The target was a bacterial DUF4178 domain-containing protein.

Target sequence: MKITRSFGEYFKYSLHDAKVQKIEYTDGNLIFTLDYIFSYDNGDEQTHKAKIVFEKCDIDDLEIFVFDSTILDTFTGKRIELPQYKQEYSESEFEVITETYNWGRAVLKGWLWTEGNPVHCIMNIYFTGDMVYVIE

Starting nanobody, numbered sequentially along the chain: EVQLVESGGGVVQPGGSLRLSCAASGFIFSYARMYWYRQAAGIERELIATIYSDGSADYVDSVKGRFTISRDNSENTMYLQMNSLRAEDTGLYYCARIRRSRPDNSYWGQGTLVTVSS

Co-folded model of the target and the binder:
């Protein structure tokens, strides 16, 4: 089932607490494979196995900020490209905590689960097509 | 360091054809959205074509149907095929890499001159 996200209105599917297990870029589409996403229908929480597709994604403008694992006063980290993310974090899951959308832009903030300790991660996604939920 | 090097400019008669090349290095070319601009004497630099990472393209009206932008990701090279050339196509042609997420990170080639004269 494919659902196109609308913006500026309530949307019943939430990425909160979903874990992004795989990120792919092909044919202009950025594709997230998640463990599951939530919907809130009939007063109950339901889970759905899903992919999220950002169509006509501007991959040259994709920003992945990975912070160092620290509680220190110093804020350090790196901005990396998708190939480096896939190489370095192939065994990691990105747990989405905050999702924010403006037309043509998605900002996802959450925890990147590495071996032992999670780190902060922010992904800025620029796209000119639709944000599509591919739900099983 | 990003480097962009244009080539293929020259002198042609009206109705002729030229193929411009832009050799790129210092970035992931296959991800890049790339541009062709041109500048005639005394006129502001104008965008003429855009090619996206997926190979899709946009053109300004003045070149639609005559110019074709393309890319070869294995060669890190972008092309502009110019057909049915007109005198008003005369100018200096630039390739560019401009990122919206990092607007202070724009790169331009040196330009290649195209002269269309009878």
């Amino acid at each position: 089932m494919k659902i196109t996200r609308s913006f500026g209105e309530y949307f019943k599917y939430s990425l909160h607490d979903a874990k992004v297990q795989k990120i792919e870029y092909t044919d202009g589409n950025l594709i997230f494979t998640l463990d599951y996403i939530f919907s809130y229908d009939n007063g109950d929480e339901q889970t759905h196995k899903a992919k999220i597709v950002f169509e006509k994604c501007d991959i040259d403008d994709l920003e992945i900020f990975v912070f160092d694992s620290t509680i220190l006063d110093t804020f350090t980290g790196k901005r990396i490209e998708l190939p480096q993310y896939k190489q370095e974090y192939s065994e990691s899951e990105f747990e989405v905590i905050t999702e924010t959308y403006n037309w043509g832009r998605a900002v996802l903030k959450g925890w990147l689960w590495t071996e032992g300790n999670p780190v902060h991660c922010i992904m800025n996604i620029y796209f000119t097509g639709d944000m599509v939920y591919v739900i099983e | 360091e990003v480097q962009l090097v244009e080539s293929g400019g020259g002198v042609v008669q009206p109705g002729g054809s030229l193929r411009l090349s832009c050799a790129a290095s210092g970035f992931i070319f296959s991800y890049a959205r790339m541009y062709w601009y041109r500048q005639a004497a005394g006129i502001e630099r104008e965008l003429i074509a855009t090619i996206y990472s997926d190979g899709s393209a946009d053109y300004v009206d003045s070149v639609k149907g005559r110019f074709t932008i393309s890319r070869d990701n294995s060669e890190n090279t972008m092309y502009l095929q110019m057909n049915s050339l007109r005198a008003e196509d005369t100018g200096l042609y630039y390739c560019a890499r401009i990122r919206r997420s990092r607007p202070d990170n724009s790169y331009w080639g040196q330009g290649t001159l195209v002269t269309v004269s009878s």

All structures and effects on binding described here were computed, and none was measured in an experiment.

The first variant, Y31H+S53G+D54S+S101G, was predicted to bind worse than the starting nanobody. In the starting binder, Tyr31 lay against the target's Tyr25, Ile59 and Pro83, Ser53 hydrogen-bonded to that same Tyr25, and Asp54 grazed target Asp27 and Gly28. Binder Ser101 bonded to target Asp61 through both backbone and side chain. The variant could not be placed reliably on the target. Loss of the serine hydroxyls or the larger ring may have mattered, but no single mutation could be blamed.

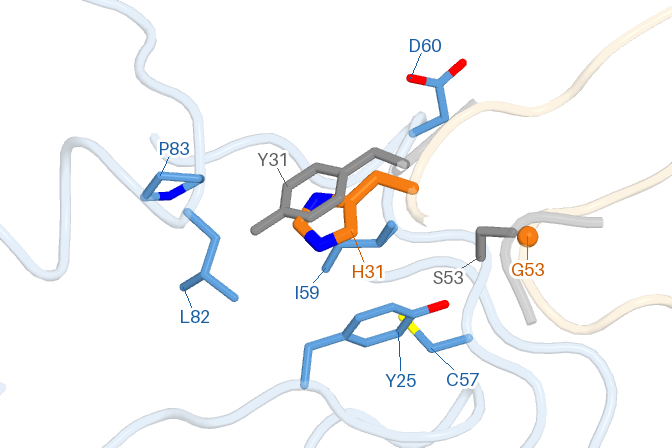
Y31H and S53G near target Tyr25, Ile59 and Pro83, with old side chains in gray, new ones in orange and target residues in blue. These views use one predicted model apiece and draw its polar contacts as dashes; the text follows the consensus of the predictions, so the two can differ.

R97K, also made on the starting design, underperformed in silico. Binder Arg97 had formed a salt bridge with target Asp60. Lysine keeps the charge but has a shorter reach and fewer hydrogen-bond donors, which may have been a handicap in this setting. The variant yielded no dependable pose in which to check that idea.

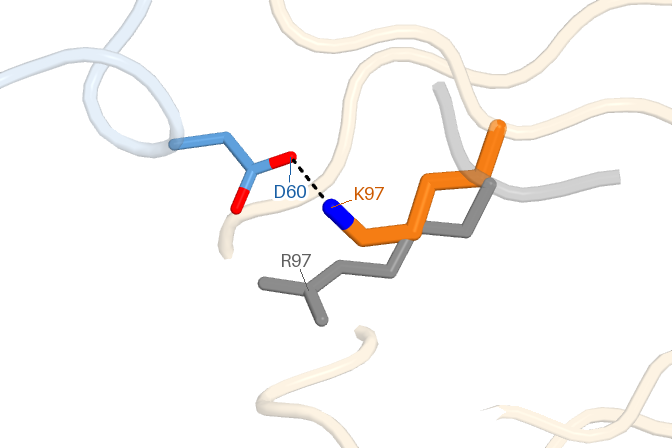
R97K beside target Asp60.

S53V was predicted to be harmless, though no improvement, and was not kept. The hydrogen bond from binder Ser53 to target Tyr25 gave way to glancing contact between valine and the target's Tyr25 and Ile59. The hydroxyl therefore seemed dispensable, at least when a small nonpolar group took its place.

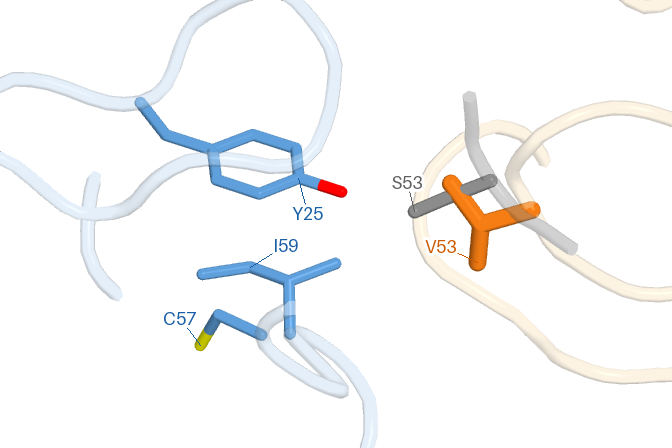
S53V with target Tyr25, Cys57 and Ile59.

With R99V, the nanobody was less likely to bind, by the model. Arg99, in the binder's CDR3 loop, had rested against target Asp60, hydrogen-bonded to its backbone and formed a salt bridge with target Glu81, although it also lay near the like charge of target Arg79. Valine could supply neither polar interaction, and no convincing complex emerged.

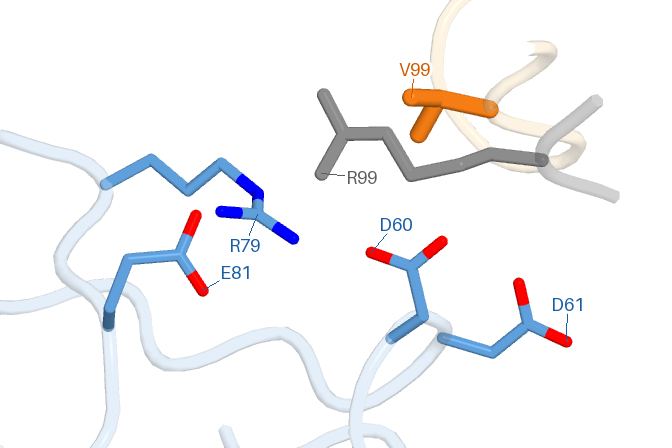
R99V among target Asp60, Asp61, Arg79 and Glu81.

I28V+D54L+R97F+S101I was predicted to be very harmful, leaving the starting sequence as the best design so far. In the binder, it shortened Ile28, which had leaned on target Glu81 and Pro83, and made the peripheral Asp54 nonpolar. It also removed the charge that paired with target Asp60 and the hydroxyl that bonded to target Asp61. Facing these carboxylates with hydrophobic groups was a plausible cost, but the pose was uncertain and the mutations were not separated.

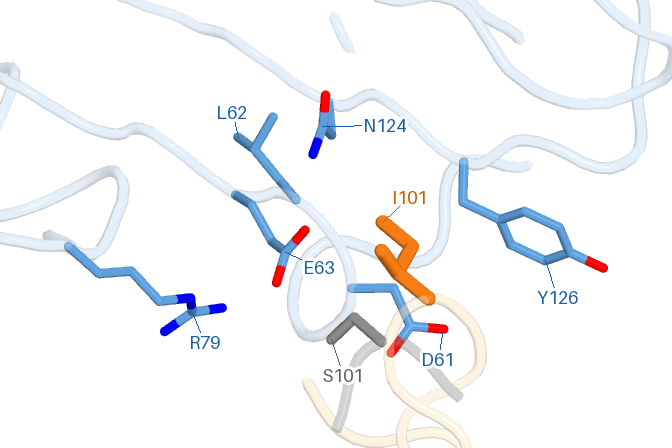
S101I near target Asp61, Glu63 and Tyr126.

R99L outperformed the starting design in silico and became the best design so far. Binder Leu99 settled against target Asp60 and Asp61, giving up arginine's polar bonds along with its repulsion from target Arg79. Elsewhere, binder Tyr31 gained contact with target Asp60, and binder Arg33 lost its salt bridge to target Asp61. Charge removal alone was an unlikely explanation, since valine had also removed it. The longer leucine probably filled space that valine could not reach.

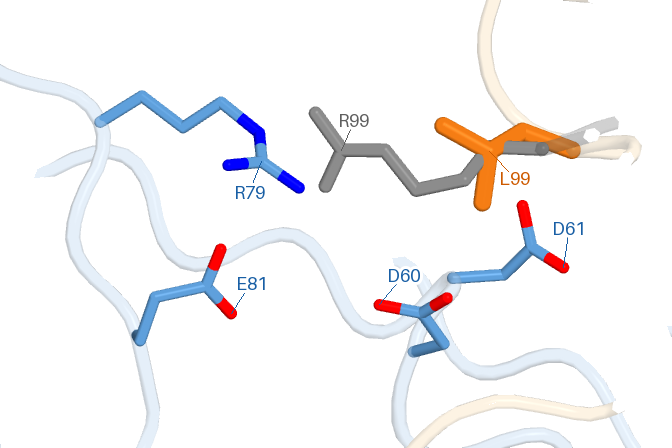
R99L with target Asp60, Asp61, Arg79 and Glu81.

Adding R102Y to the Leu99 design was predicted to be harmful. Binder Arg102 had touched target Arg79 despite their like charges, and tyrosine kept the contact without the repulsion. Other contacts changed as well. Binder Arg33 gained interactions with target Asp60 and Asp61, while binder Tyr31 and Leu99 came away from that Asp60 and binder Ile28 from target Glu81. These losses may have outweighed the local relief, and Arg102 stayed.

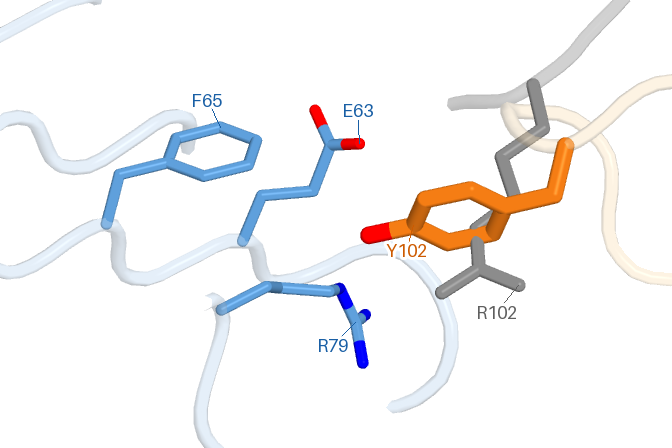
R102Y beside target Glu63, Phe65 and Arg79.

The L99H variant was predicted to bind far worse than the best design so far. Leucine's fit against target Asp60 and Asp61 was replaced by no reliable binding geometry. Histidine is comparable in size but flat and polar, which suggested that the position depended on shape and aliphatic character as well as bulk.

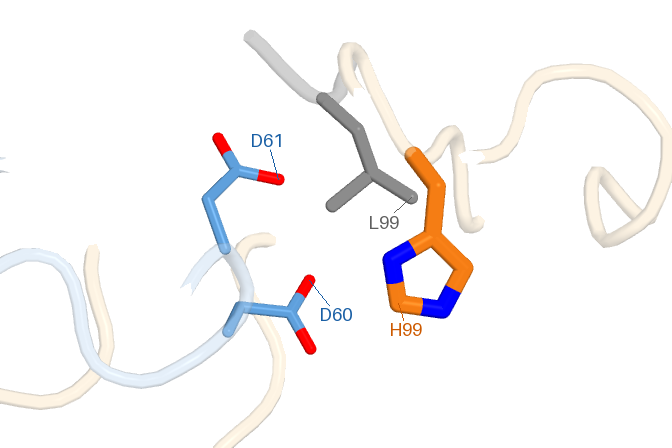
L99H next to target Asp60 and Asp61.

I28T+R33N+S53V+R97K was predicted to bind far better and, with Leu99 retained, became the best design so far. The nanobody shifted on the target. Where binder Arg33 had formed a salt bridge with target Asp58, Asn33 bonded to that residue through its own backbone and also hydrogen-bonded to the backbone of target Lys56. Binder Lys97 paired with both Asp58 and Asp60 of the target. Binder Val53 lay against the target loop at Asp27 and Gly28, while Thr28 made no lasting contact.

Unchanged binder residues also found new interactions. Tyr31 left target Asp60 and Pro83 and used its backbone to bond with target Tyr25 and the backbone of Ile59. Tyr52 met target Lys56, and Arg100 lost a salt bridge to target Asp58. Because R97K alone had been unfavorable and S53V neutral on the starting design, their value probably depended on the surrounding sequence and pose. No one mutation could be credited.

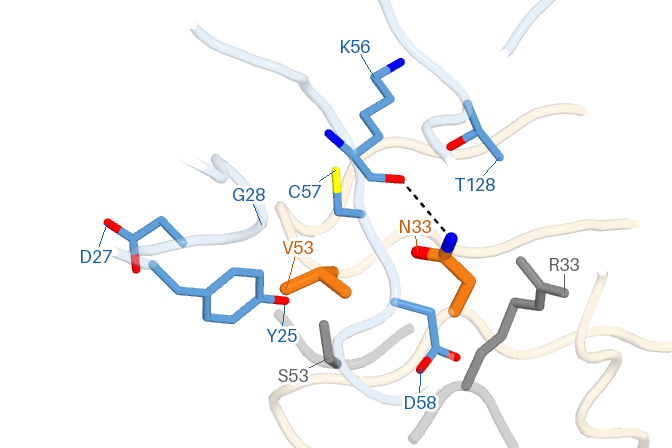
R33N and S53V with target Asp27, Gly28, Lys56 and Asp58.

The reversion L99R greatly underperformed this new design in silico. Binder Arg99 recovered its hydrogen bond to the backbone of target Asp60, but it lost leucine's close fit against target Asp60 and Asp61 and again approached target Arg79. The preference for leucine thus held in both poses, plausibly because it covered the surface without bringing like charges together.

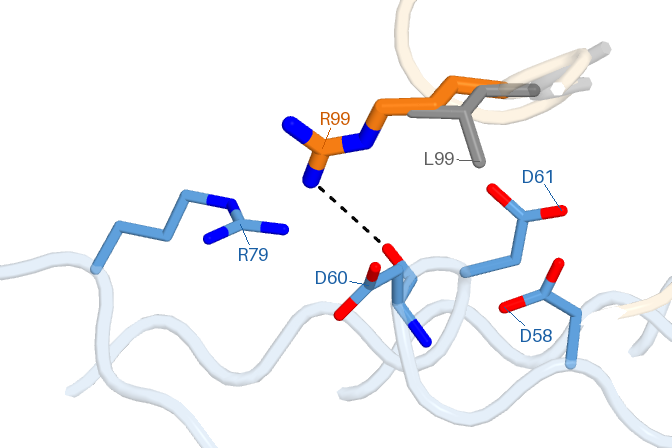
L99R near target Asp60, Asp61 and Arg79.

V53S+K97R+L99R+S106N was much less likely to bind, by the model. Binder Ser53 hydrogen-bonded to target Tyr25 and the backbone of Cys57, Arg97 kept the bridges to target Asp58 and Asp60, and Arg99 paired with target Asp60, Asp61 and Glu81. Binder position 106 stayed clear of the interface. However, binder Asn33 and Ser56 lost their hydrogen bonds to target Lys56. The added salt bridges evidently did not compensate, and L99R, already very damaging alone, may have accounted for much of the decline.

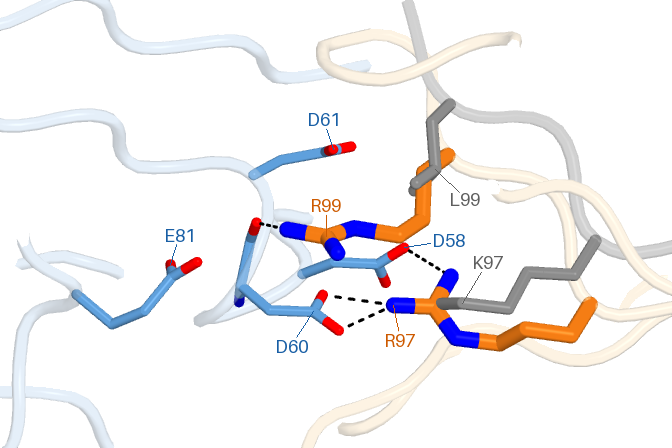
L99R and K97R among target Asp58, Asp60, Asp61 and Glu81.

F27W+V53P+I98L+R100N was predicted to be strongly harmful. Binder Phe27 and Ile98 had only brushed the target, whereas Val53 had rested on its Asp27 and Gly28. Binder Arg100 had hydrogen-bonded to the backbones of target Gly104 and Phe127 and lain along target Tyr126. Asparagine was probably too short to do the same, and proline may have distorted CDR2, but without a trustworthy pose the causes remained unresolved.

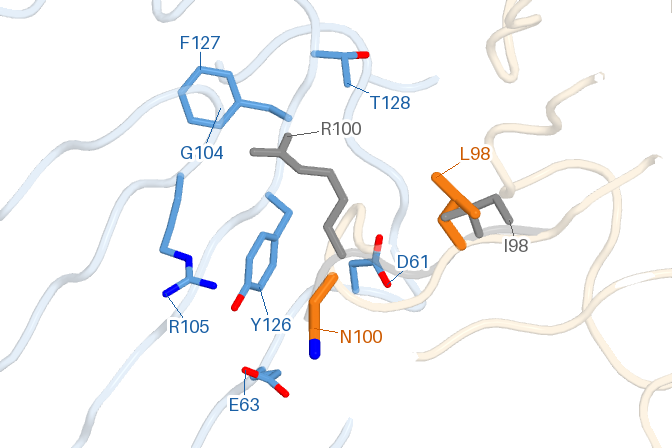
R100N and I98L with target Asp61, Gly104, Tyr126 and Phe127.

Y52D underperformed by a wide margin in silico. The ring of binder Tyr52 had lain against target Lys56 and Thr128. Aspartate kept contact with the threonine and hydrogen-bonded to it, while binder Asp54 gained a salt bridge to the lysine. However, hydrogen bonds disappeared from binder Tyr31, Asn33 and Arg100 to target Tyr25, Lys56 and Phe127, respectively. The broad ring appeared to support the alignment of the wider interface.

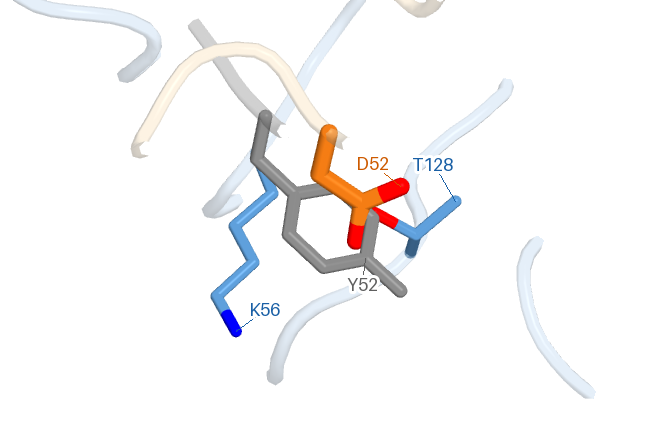
Y52D beside target Lys56 and Thr128.

A32V+R100E+S101M+R102G was predicted to bind far worse than the best design so far. Binder Ala32 had made only faint contact with target Asp58, but the other mutations fell in a closely engaged stretch of CDR3. They reversed the charge at position 100 near an acidic surface, removed the hydroxyl bonded to target Asp61 and deleted the side chain touching target Arg79. Any of the changes could have contributed, and the variant found no well-defined position on the target.

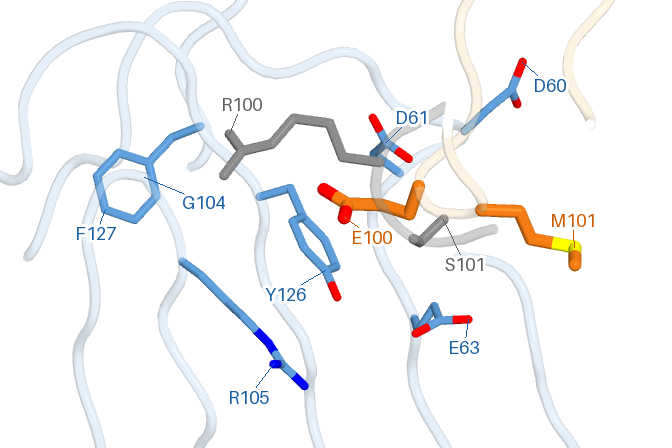
R100E and S101M, laid onto the earlier design's pose, near target Asp61, Glu63, Gly104 and Tyr126.

R100T alone made binding much less likely, by the model. Binder Thr100 retained the main-chain hydrogen bond to target Asp61 and the contact with target Tyr126, but lost arginine's bonds to the backbones of target Gly104 and Phe127. This pointed to the far end of the arginine side chain, whose guanidinium group is well suited to donating hydrogen bonds to backbone carbonyls.

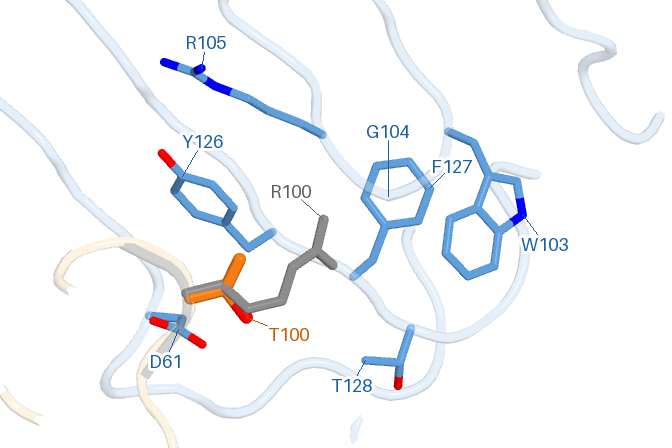
R100T with target Asp61, Gly104, Tyr126 and Phe127.

A32R was predicted to be highly harmful. Where alanine had scarcely reached target Asp58, binder Arg32 pressed against target Asp58 and Asp60 and formed a salt bridge with the latter. Binder Val53 also gained contacts. Yet binder Tyr31 lost its hydrogen bond to target Tyr25, and binder Asn33 and Tyr52 lost their interactions with target Lys56. The bulky side chain seemed to displace its neighbors to reach an acid that binder Lys97 already served.

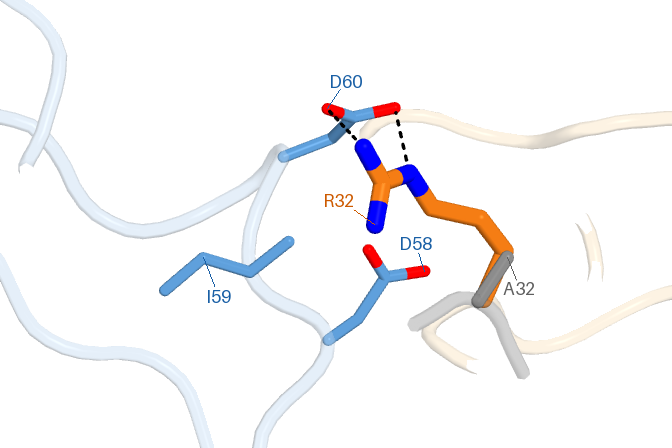
A32R near target Asp58, Ile59 and Asp60.

The best design overall carried I28T+R33N+S53V+R97K+R99L. It was predicted to bind far better than the starting nanobody, with moderate confidence in the modelled interface.

Final sequence: EVQLVESGGGVVQPGGSLRLSCAASGFTFSYANMYWYRQAAGIERELIATIYVDGSADYVDSVKGRFTISRDNSENTMYLQMNSLRAEDTGLYYCAKILRSRPDNSYWGQGTLVTVSS

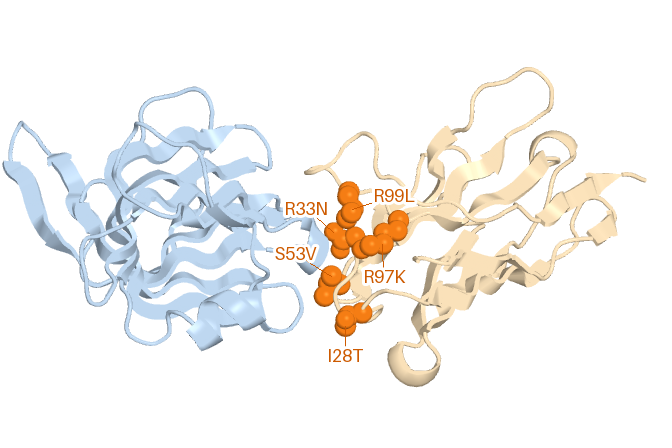
The whole final complex, with the target in pale blue, the binder in pale orange and side chains that differ from the start as orange spheres.

The predictions favored a binder that met the target's acidic Asp58, Asp60 and Asp61 with selectively placed charge, close fit and backbone hydrogen bonds. In CDR3, this meant Lys97 between target Asp58 and Asp60, an aliphatic leucine at 99, and a long arginine at 100 reaching the target backbone at Gly104 and Phe127. Binder Ser101 offered a small hydroxyl to target Asp61, though it was never varied alone, and arginine was preferred to tyrosine at 102. In the other binder loops, Tyr31 lay on target Tyr25 and Ile59, the aromatic Tyr52 covered target Lys56 and Thr128, and position 32 did best when small. The binder's neutral, polar Asn33 and compact, nonpolar Val53 were favored only as a set with Thr28 and Lys97.

The predictions disfavored arginine, histidine or valine at binder position 99, a short side chain at 100, aspartate at 52 and bulk at 32. Extra salt bridges were a poor exchange when they came at the cost of the hydrogen bonds around target Lys56.